Side-chain edits in a nanobody directed at bacterial S-adenosylmethionine decarboxylase

The surface covered by the starting nanobody lay toward the C-terminal end of the target, a bacterial S-adenosylmethionine decarboxylase, where a helix led through a short loop into a strand with an accessible edge. All structures described here were predictions, and every judgement of binding was computed from them, not measured.

Target sequence: MVCPLFLLFLQNGSIIFLELPYNLFIYGENRIVHNDKPWGQHLILDIGDCNANICRKSAIAAFVKELVEAIDMKAYGEPVIVHFAEHSHEATGYSLVQLIETSAITGHFSDNNRDAYLDIFSCKPFANDIVIQVVKKHFAPQRIHVASLERGVNLSVKVPFQKVSADAL

Starting nanobody: QVKLQESGGGLVQPGGSLRLSCASSVPLSSLNEMGWYRQAPGKQRELVAGITKRGPTIYADSVKGRFTISRDDAKNTVFLQMNSLTTEDTAVYYCNADIRRGGWLLFYWGQGTQVTVSS

Modelled complex:
């Protein structure tokens, strides 16, 4: 609860208390009340110690199909799933791009580390917890680092990207 | 470190009931989410039911109305009541919990308990 501001509202024998409903709104002072609507939501997942599905094209395809449906999005075309970086042991694995009508889902999967790196960016809101549940279902990871960002060129508040802690591994 | 121990699995006839238990080595209040997953032979592991500190329970469509997840904080235990069982419910059932540590979710799994539904 923040401090209420009623400097000039006590008149005519009536006491009027305006509870400031969010971020201390005062008389349409838009600088105090930034109802900044983000353009988009960006969920960033670093996913550790996954099962063998991380290495299988068909399993990744099944994952992304279920994910798109679960977050109430519409896929545009088939997912692009390509095995890359065969010259780099640590980066060897599948890359995923799935266009959705509201933006895109991308992912990078490490064969040798059994890790995955997933980005879901959409201008339509979606539930981060639903994404995490679909990831748990398909890849059974031991840990996930979760960062979620609001995106927009006119946002007045920006949530910093969190760094992965080695102690959490 | 969180340790989870399942119990209550076994053999049951179709239409029967079982109650699974998952004992936690730590207070349930220190965990973010707990839940039950199952894996039938040759199938992917799937969520069955989930329960959080403050949020609603969650169920897979295939078990809604038949299964109930609950928790007993005094016993550090989460339960799965399974009614009206069918052969499609045959699987190893795993307890899962997570904790938040900074920006990480750390998942802990039990070793599993076998449920077999057969005449």
């Amino acid at each position: 609860m923040v401090c209420p501001l009623f400097l000039l509202f006590l008149q005519n024998g009536s006491i009027i208390f305006l509870e400031l409903p969010y971020n201390l709104f005062i008389y349409g002072e838009n600088r105090i009340v930034h109802n900044d609507k983000p353009w988009g939501q960006h969920l960033i997942l670093d996913i550790g110690d996954c099962n063998a599905n991380i290495c299988r094209k068909s399993a990744i395809a099944a994952f992304v199909k279920e994910l798109v449906e679960a977050i109430d999005m519409k896929a545009y075309g088939e997912p692009v799933i390509v095995h890359f970086a065969e010259h780099s042991h640590e980066a060897t694995g599948y890359s995923l791009v799935q266009l959705i009508e509201t933006s895109a889902i991308t992912g990078h999967f490490s064969d040798n580390n059994r890790d995955a790196y997933l980005d879901i960016f959409s201008c339509k809101p979606f539930a981060n917890d639903i994404v995490i549940q679909v990831v748990k279902k398909h890849f059974a990871p031991q840990r996930i680092h979760v960062a979620s960002l609001e995106r927009g060129v006119n946002l007045s508040v920006k949530v910093p990207f969190q760094k992965v802690s080695a102690d959490a591994l | 470190q969180v340790k989870l121990q399942e119990s209550g699995g076994g053999l049951v006839q179709p239409g029967g009931s079982l109650r699974l238990s998952c004992a936690s080595s730590v207070p349930l209040s220190s965990l973010n989410e707990m839940g039950w997953y199952r894996q039938a032979p040759g199938k992917q592991r799937e969520l069955v039911a989930g329960i959080t500190k403050r949020g609603p329970t969650i169920y897979a469509d295939s078990v809604k109305g038949r299964f109930t997840i609950s928790r007993d904080d005094a016993k550090n235990t989460v339960f799965l009541q399974m009614n009206s069982l069918t052969t499609e419910d045959t699987a190893v059932y795993y307890c899962n919990a997570d904790i938040r540590r900074g920006g990480w979710l750390l998942f802990y799994w039990g070793q599993g308990t076998q449920v077999t539904v057969s005449s």

Residues were numbered sequentially along each chain, without an antibody numbering scheme. The binder's third complementarity-determining region (CDR3) ran alongside the target strand, with Gly103, Leu105 and Phe107 making backbone hydrogen bonds to target Val146, Ile144 and Gln142, respectively, and binder Trp104 lying across it. On the target helix, Gln133 was hydrogen-bonded to binder Glu33, and Lys136 to binder Tyr37 and Asn96. Each candidate was made from, and compared with, the best design so far, termed the reference.

1. The first candidate carried glutamate in place of Asp98 and tyrosine in place of Trp104, both in CDR3, and its predicted binding was weaker than that of the reference. Asp98 had only grazed target Lys136, whereas Trp104 had rested against target Arg143, Ile144, His145, Ala168 and Leu169. The candidate could not be placed reliably on the target, so its new contacts were unknown. Either the smaller ring or the longer acid could have been responsible, and neither was kept.

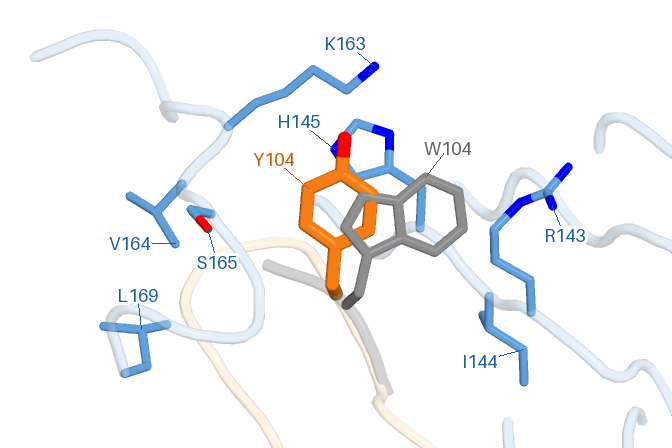
Tyrosine in place of Trp104 beside target Arg143, Ile144, His145 and Leu169, with the old side chain gray, the new one orange and target residues blue. Each close-up shows one of several predicted models, with close polar atoms joined by dashes; the text goes by what most predictions agree on, which may be fewer bonds.

2. Arginine in place of Phe107 was examined next, and modelled binding worsened greatly. This CDR3 ring had lain against target Lys136 and the stretch from Pro141 to Ile144. No dependable arrangement of the complex emerged, but setting a positive charge near target Lys136 and Arg143, while removing a nonpolar ring, was a plausible cause. The reference kept its phenylalanine.

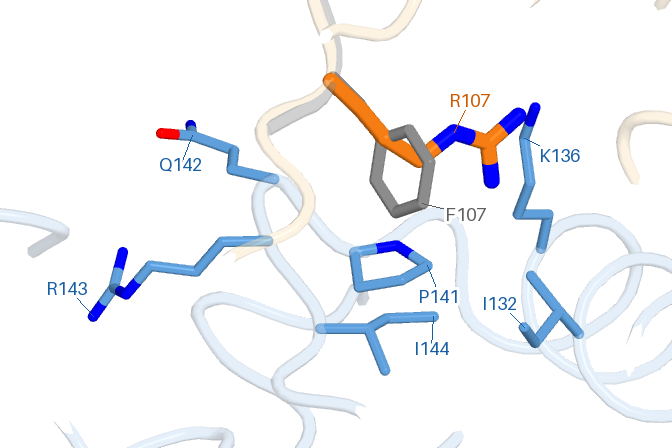
Arginine in place of Phe107, overlaid on the reference pose near target Lys136, Pro141, Arg143 and Ile144.

3. The effect of phenylalanine in place of both Asp98 and Gly103, judged against the reference, was a large reduction in predicted binding. Gly103 had paired with the backbone of target Val146, and Asp98 had been at the fringe of target Lys136. A bulky ring might have obstructed the strand pairing, or the lost acid might have mattered, but the candidate's position was too uncertain to tell. Both edits were dropped.

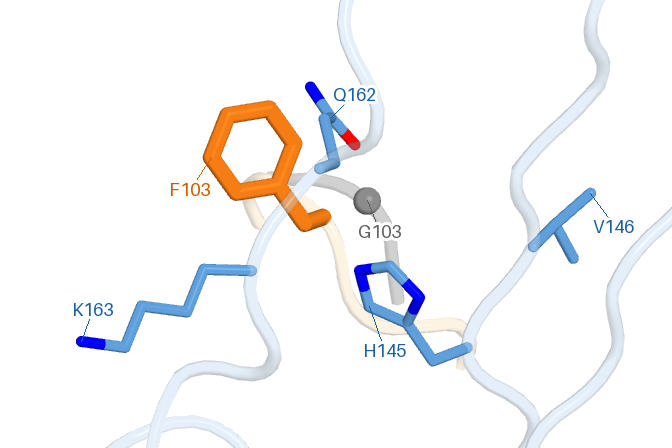
Phenylalanine in place of Gly103, overlaid on the reference pose near target His145 and Val146.

4. For lysine in place of Leu105 with isoleucine in place of Leu106, the direction of computed binding was steeply downward. Within CDR3, Leu105 had nestled against target Ile132 and Val146, while Leu106 had merely brushed target Gln142 and Arg143. No trustworthy pose was obtained. Placing a charged amine on a hydrophobic patch seemed the likelier problem, although the edits were not tested separately, and the reference stood.

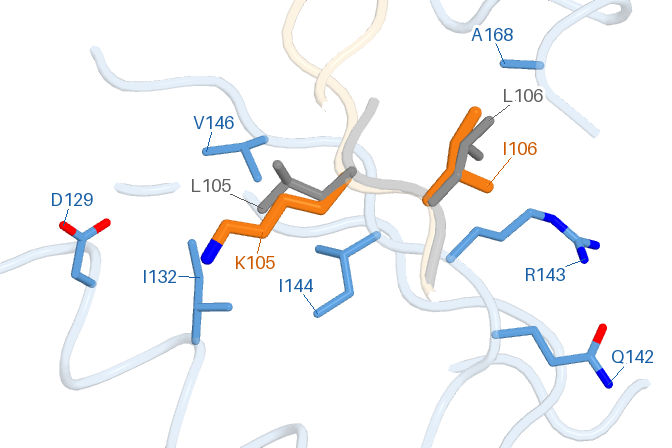
Lysine in place of Leu105 and isoleucine in place of Leu106, overlaid on the reference pose near target Ile132, Arg143, Ile144 and Val146.

5. The predicted effect of arginine in place of Trp104, again with isoleucine in place of Leu106, was strongly detrimental. The tryptophan had covered a surface that included target Arg143, which could have repelled an incoming arginine. This remained an inference, because the new contacts could not be established and the isoleucine, though at a peripheral position, might also have contributed. Neither edit was retained.

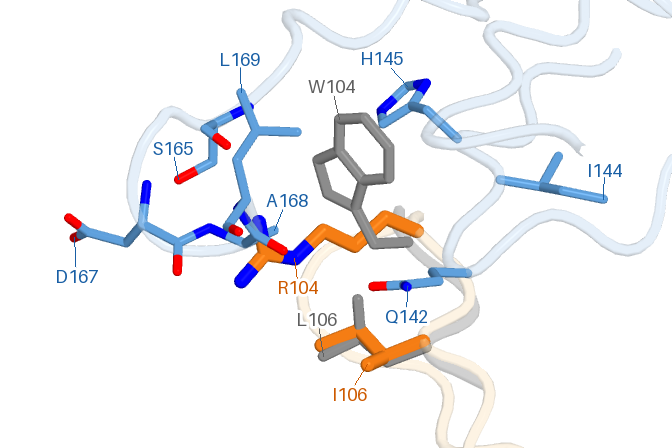
Arginine in place of Trp104 and isoleucine in place of Leu106, overlaid on the reference pose near target Gln142, Ile144 and His145.

6. According to the model, proline in place of both Gly103 and Leu106 likely diminished binding by a wide margin. Proline lacks an amide hydrogen and restricts the backbone, so it suits a paired strand poorly. It could have disrupted the bond from position 103 to target Val146 or, at the lightly engaged position 106, distorted the pairing on either side. The prediction offered no reliable complex in which to check this, and the reference was unchanged.

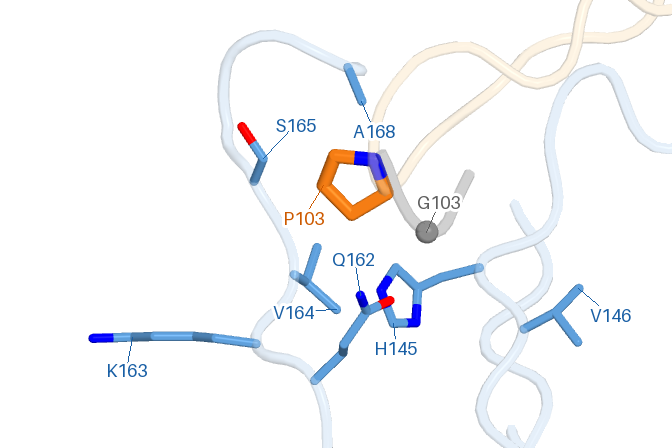
Proline in place of Gly103, overlaid on the reference pose near target His145 and Val146.

7. The next candidate bore tyrosine in place of Phe107, and its predicted binding was far weaker than that of the reference. The sole difference was a hydroxyl on the ring that had sat among target Lys136, Pro141 and Ile144. The added length and polarity may have been hard to accommodate there, although no well-defined pose was available to show it. The edit was discarded.

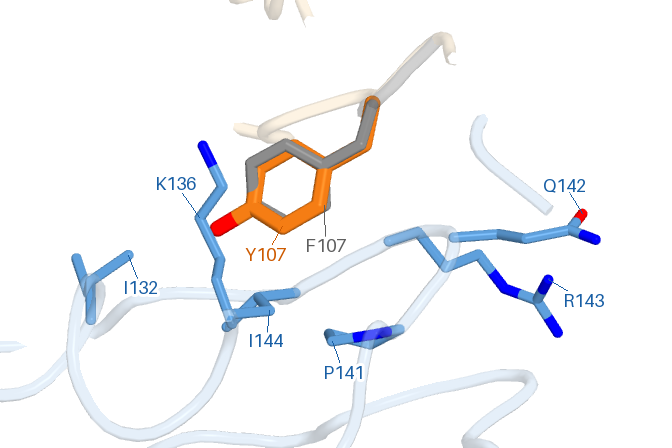
Tyrosine in place of Phe107, overlaid on the reference pose near target Lys136, Pro141 and Ile144.

8. With threonine in place of Gly103 and leucine in place of Phe107, modelled binding held about level. Thr103 preserved the backbone bond to target Val146 and added a hydrogen bond to His145. Leu107 still touched target Gln142, Arg143 and Ile144, but gave up Lys136, Pro141 and the backbone bond to Gln142. As the pose shifted, target Lys136 exchanged its hydrogen bond with binder Tyr37 for a salt bridge with binder Glu33, and binder Leu105 settled against target Ile144. Gains and losses may have cancelled, and the reference was retained.

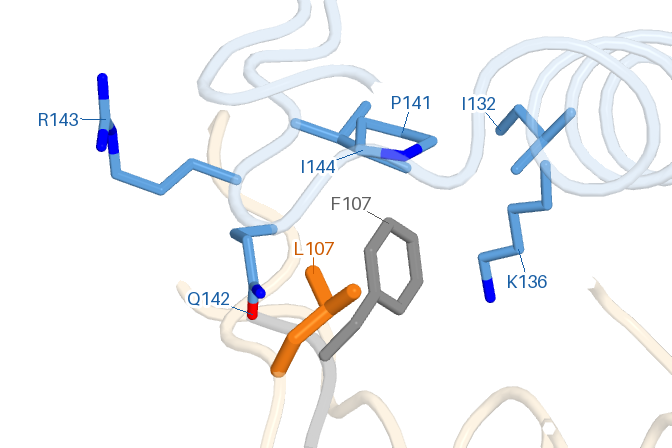
Leucine in place of Phe107 beside target Lys136, Gln142, Arg143 and Ile144.

9. Judged against the reference, the effect of serine in place of both Thr52 and Gly103 was an improvement in predicted binding. Position 52, in CDR2, had no persistent contact with the target before or after. Ser103 maintained the backbone pairing with target Val146 and also leaned against His145, suggesting that a small side chain could add contact without disturbing the strand, although its contribution was not isolated. This candidate became the reference.

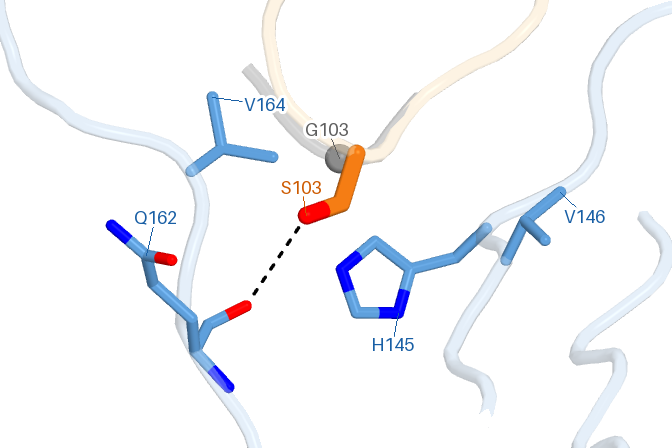
Serine in place of Gly103 beside target His145 and Val146.

10. For aspartate in place of Glu33 with asparagine in place of Pro56, computed binding moved upward. In CDR1, Glu33 had by then only skimmed target Gln133, whereas the shorter Asp33 formed a salt bridge with target Lys136. In CDR2, where Pro56 had made no lasting contact, Asn56 hydrogen-bonded to target Asp129, rested on Ile130 and bonded through its backbone to Gln133. The pose shifted, bringing binder Ser52 onto target Asp129 and binder Leu47 onto target Lys137, while binder Phe107 lost its contact with target Pro141 and its backbone bond to Gln142. Fuller engagement of the helix apparently outweighed these losses, and both edits were carried forward.

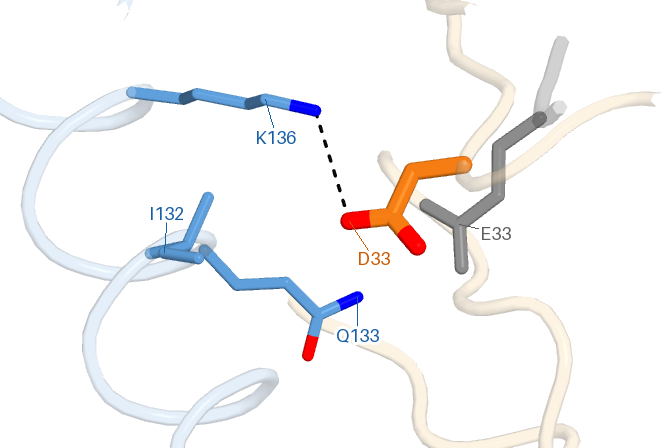
Aspartate in place of Glu33 beside target Ile132, Gln133 and Lys136.

11. The effect of proline in place of Asp33 and tyrosine in place of Phe107 on predicted binding was detrimental. Pro33 touched target Gln133 but could not sustain the salt bridge to Lys136. Tyr107 hydrogen-bonded to the backbone of target Pro141 and lost contact with Arg143. Elsewhere, binder Asn96 gained a hydrogen bond to target Lys136, but binder Asn56 lost its bonds to target Asp129 and Gln133. The thinner polar network on the helix may have explained the decline, and the edits were set aside.

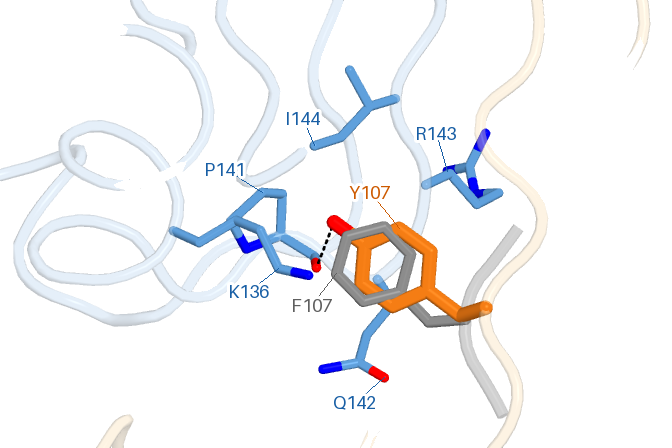
Tyrosine in place of Phe107 beside target Lys136, Pro141, Gln142 and Ile144.

12. From what the model indicated, phenylalanine in place of Asp33 with arginine in place of Gly50 likely weakened binding severely. The former removed an acid paired with target Lys136, and the latter put a long cationic side chain in CDR2 where glycine had scarcely reached target Gln133. Crowding and charge repulsion were both possible, but the binder's placement was unresolved. The reference stayed as it was.

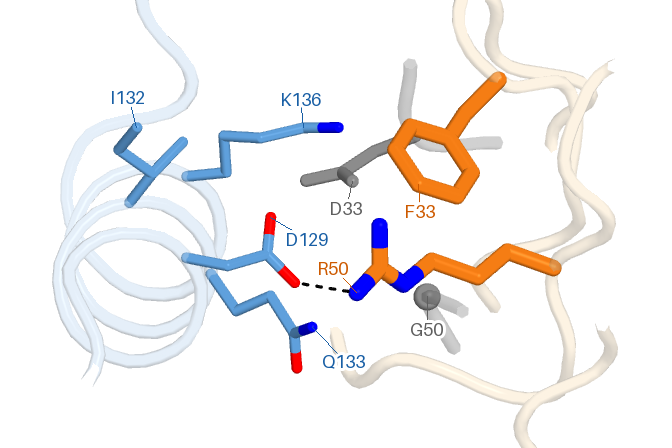
Phenylalanine in place of Asp33 and arginine in place of Gly50 near target Asp129, Gln133 and Lys136.

13. The candidate with threonine in place of Ser30 and glycine in place of Arg54 was predicted to bind more weakly than the reference. Position 30, in CDR1, made no stable contact in either form. In CDR2, Arg54 had formed a salt bridge with target Asp129; this disappeared, as did the contacts of binder Ser52 with the same aspartate. Binder Phe107 recovered its contact with target Pro141 and its backbone bond to Gln142, apparently without compensating. Release of target Asp129 was the more probable cause, and neither edit was adopted.

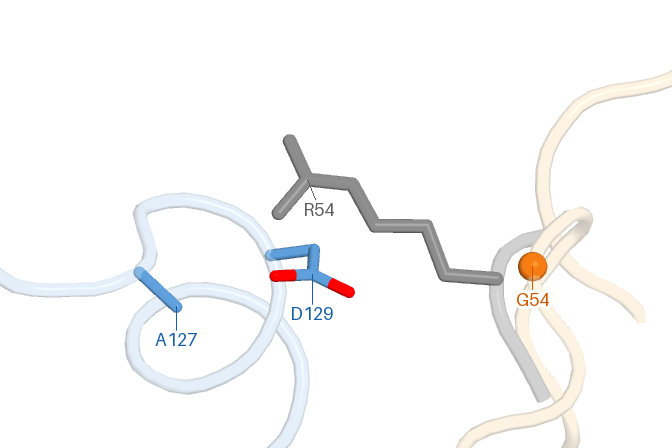
Glycine in place of Arg54 beside target Ala127 and Asp129.

14. Tyrosine in place of Gly50 and arginine in place of Asn56 were assessed together, and modelled binding worsened. Tyr50 lay against target Gln133 and hydrogen-bonded to Lys136, but Arg56 kept none of the asparagine's contacts with target Asp129, Ile130 and Gln133. In the altered pose, binder Ser103 and Phe107 gained contacts around the strand, while binder Asp33, Leu47 and Ser52 lost interactions with target Lys136, Lys137 and Asp129, respectively. Losses on the helix again seemed to dominate, and the reference was kept.

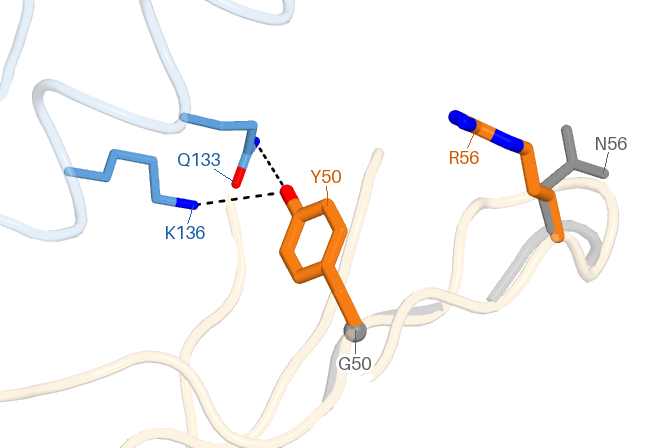
Arginine in place of Asn56 and tyrosine in place of Gly50 near target Gln133 and Lys136, with the reference binder overlaid on the new pose.

15. The effect of glutamate in place of Trp104, judged against the reference, was a large improvement in predicted binding. The tryptophan had covered target Arg143, Ile144 and His145, whereas Glu104 rested on His145 alone. Binder Leu47 gained contact with target Lys136, but binder Leu105 drew away from target Ile132, and binder Phe107 from target Arg143. These contacts did not explain the gain. An acid may have complemented the positive charge around target Arg143, consistent with the earlier arginine-bearing candidate, though no salt bridge from Glu104 was seen. The edit entered the reference.

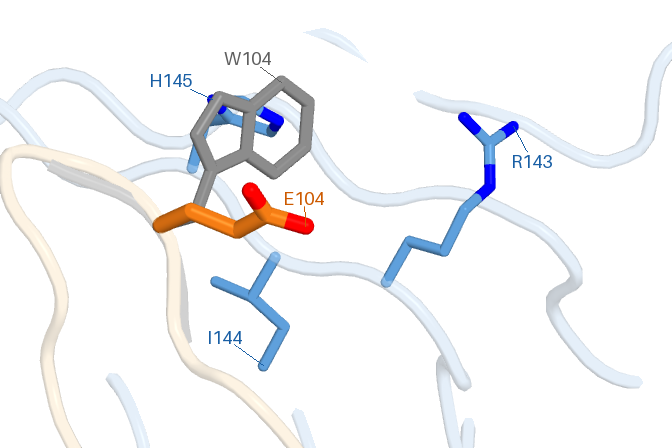
Glutamate in place of Trp104 beside target Arg143, Ile144 and His145.

16. For histidine in place of Arg100, computed binding showed no clear movement in either direction. This CDR3 arginine had made only glancing contact with target Ala166, and the histidine was similarly marginal against target Ala166 and Asp167. Neither side chain appeared to contribute much, and the reference retained arginine.

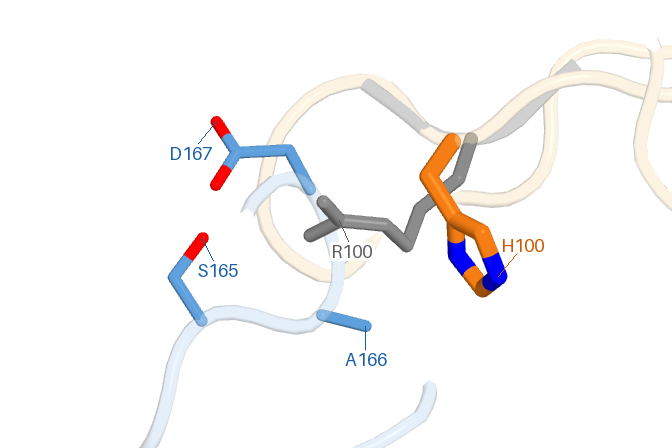
Histidine in place of Arg100 beside target Ser165, Ala166 and Asp167.

17. The predicted effect of leucine in place of Tyr59 and arginine in place of Asp98 was severely detrimental. Tyr59, in CDR2, had bonded to target Lys137 through its backbone, which leucine could in principle also have done. Asp98 had by this stage formed a salt bridge with target Lys136, so reversing its charge plausibly turned attraction into repulsion. Without a credible pose or separate edits, the cause remained uncertain, and the candidate was not taken forward.

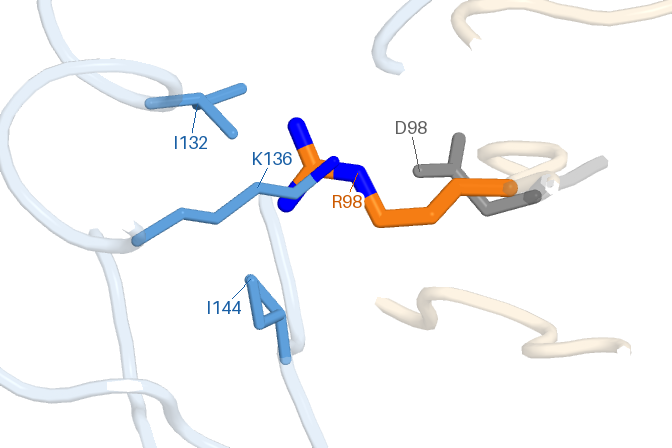
Arginine in place of Asp98, overlaid on the reference pose near target Ile132, Lys136 and Ile144.

The best design overall was candidate 15, whose predicted binding was far stronger than that of the starting nanobody. It carried aspartate in place of Glu33, serine in place of Thr52 and Gly103, asparagine in place of Pro56, and glutamate in place of Trp104.

Final sequence: QVKLQESGGGLVQPGGSLRLSCASSVPLSSLNDMGWYRQAPGKQRELVAGISKRGNTIYADSVKGRFTISRDDAKNTVFLQMNSLTTEDTAVYYCNADIRRGSELLFYWGQGTQVTVSS

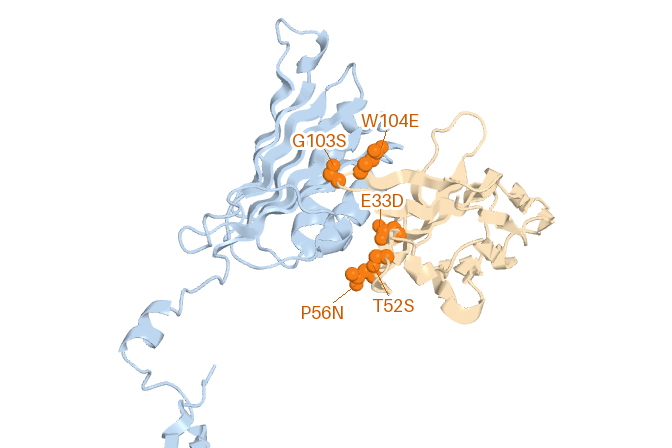
The whole final complex, with the target pale blue, the binder pale orange and the side chains that differ from the start shown as orange spheres.

Taken together, the predictions favored a binder that engaged both the helix and the strand edge. On the helix, they favored acids at binder positions 33 and 98 to pair with target Lys136, and compact hydrogen-bonding residues at 52 and 56 to meet target Asp129, with binder Arg54 left in place. Binder Leu47 and Ile58 supplied nonpolar contact around target Lys137, which also bonded to binder Asp61 and the backbone of Tyr59. Along the strand, the favored CDR3 kept its backbone paired with target Ile144 and Val146, with a small hydroxyl-bearing residue at 103 facing target His145, glutamate at 104, leucine at 105 and a nonpolar residue such as phenylalanine at 107.

The predictions clearly disfavored arginine or tyrosine at binder position 107. On the less direct evidence of paired edits, they also argued against positive charge at 98, 104 or 105, proline within the paired segment, bulky side chains at 50, 56 or 103, and removal of the acid at 33.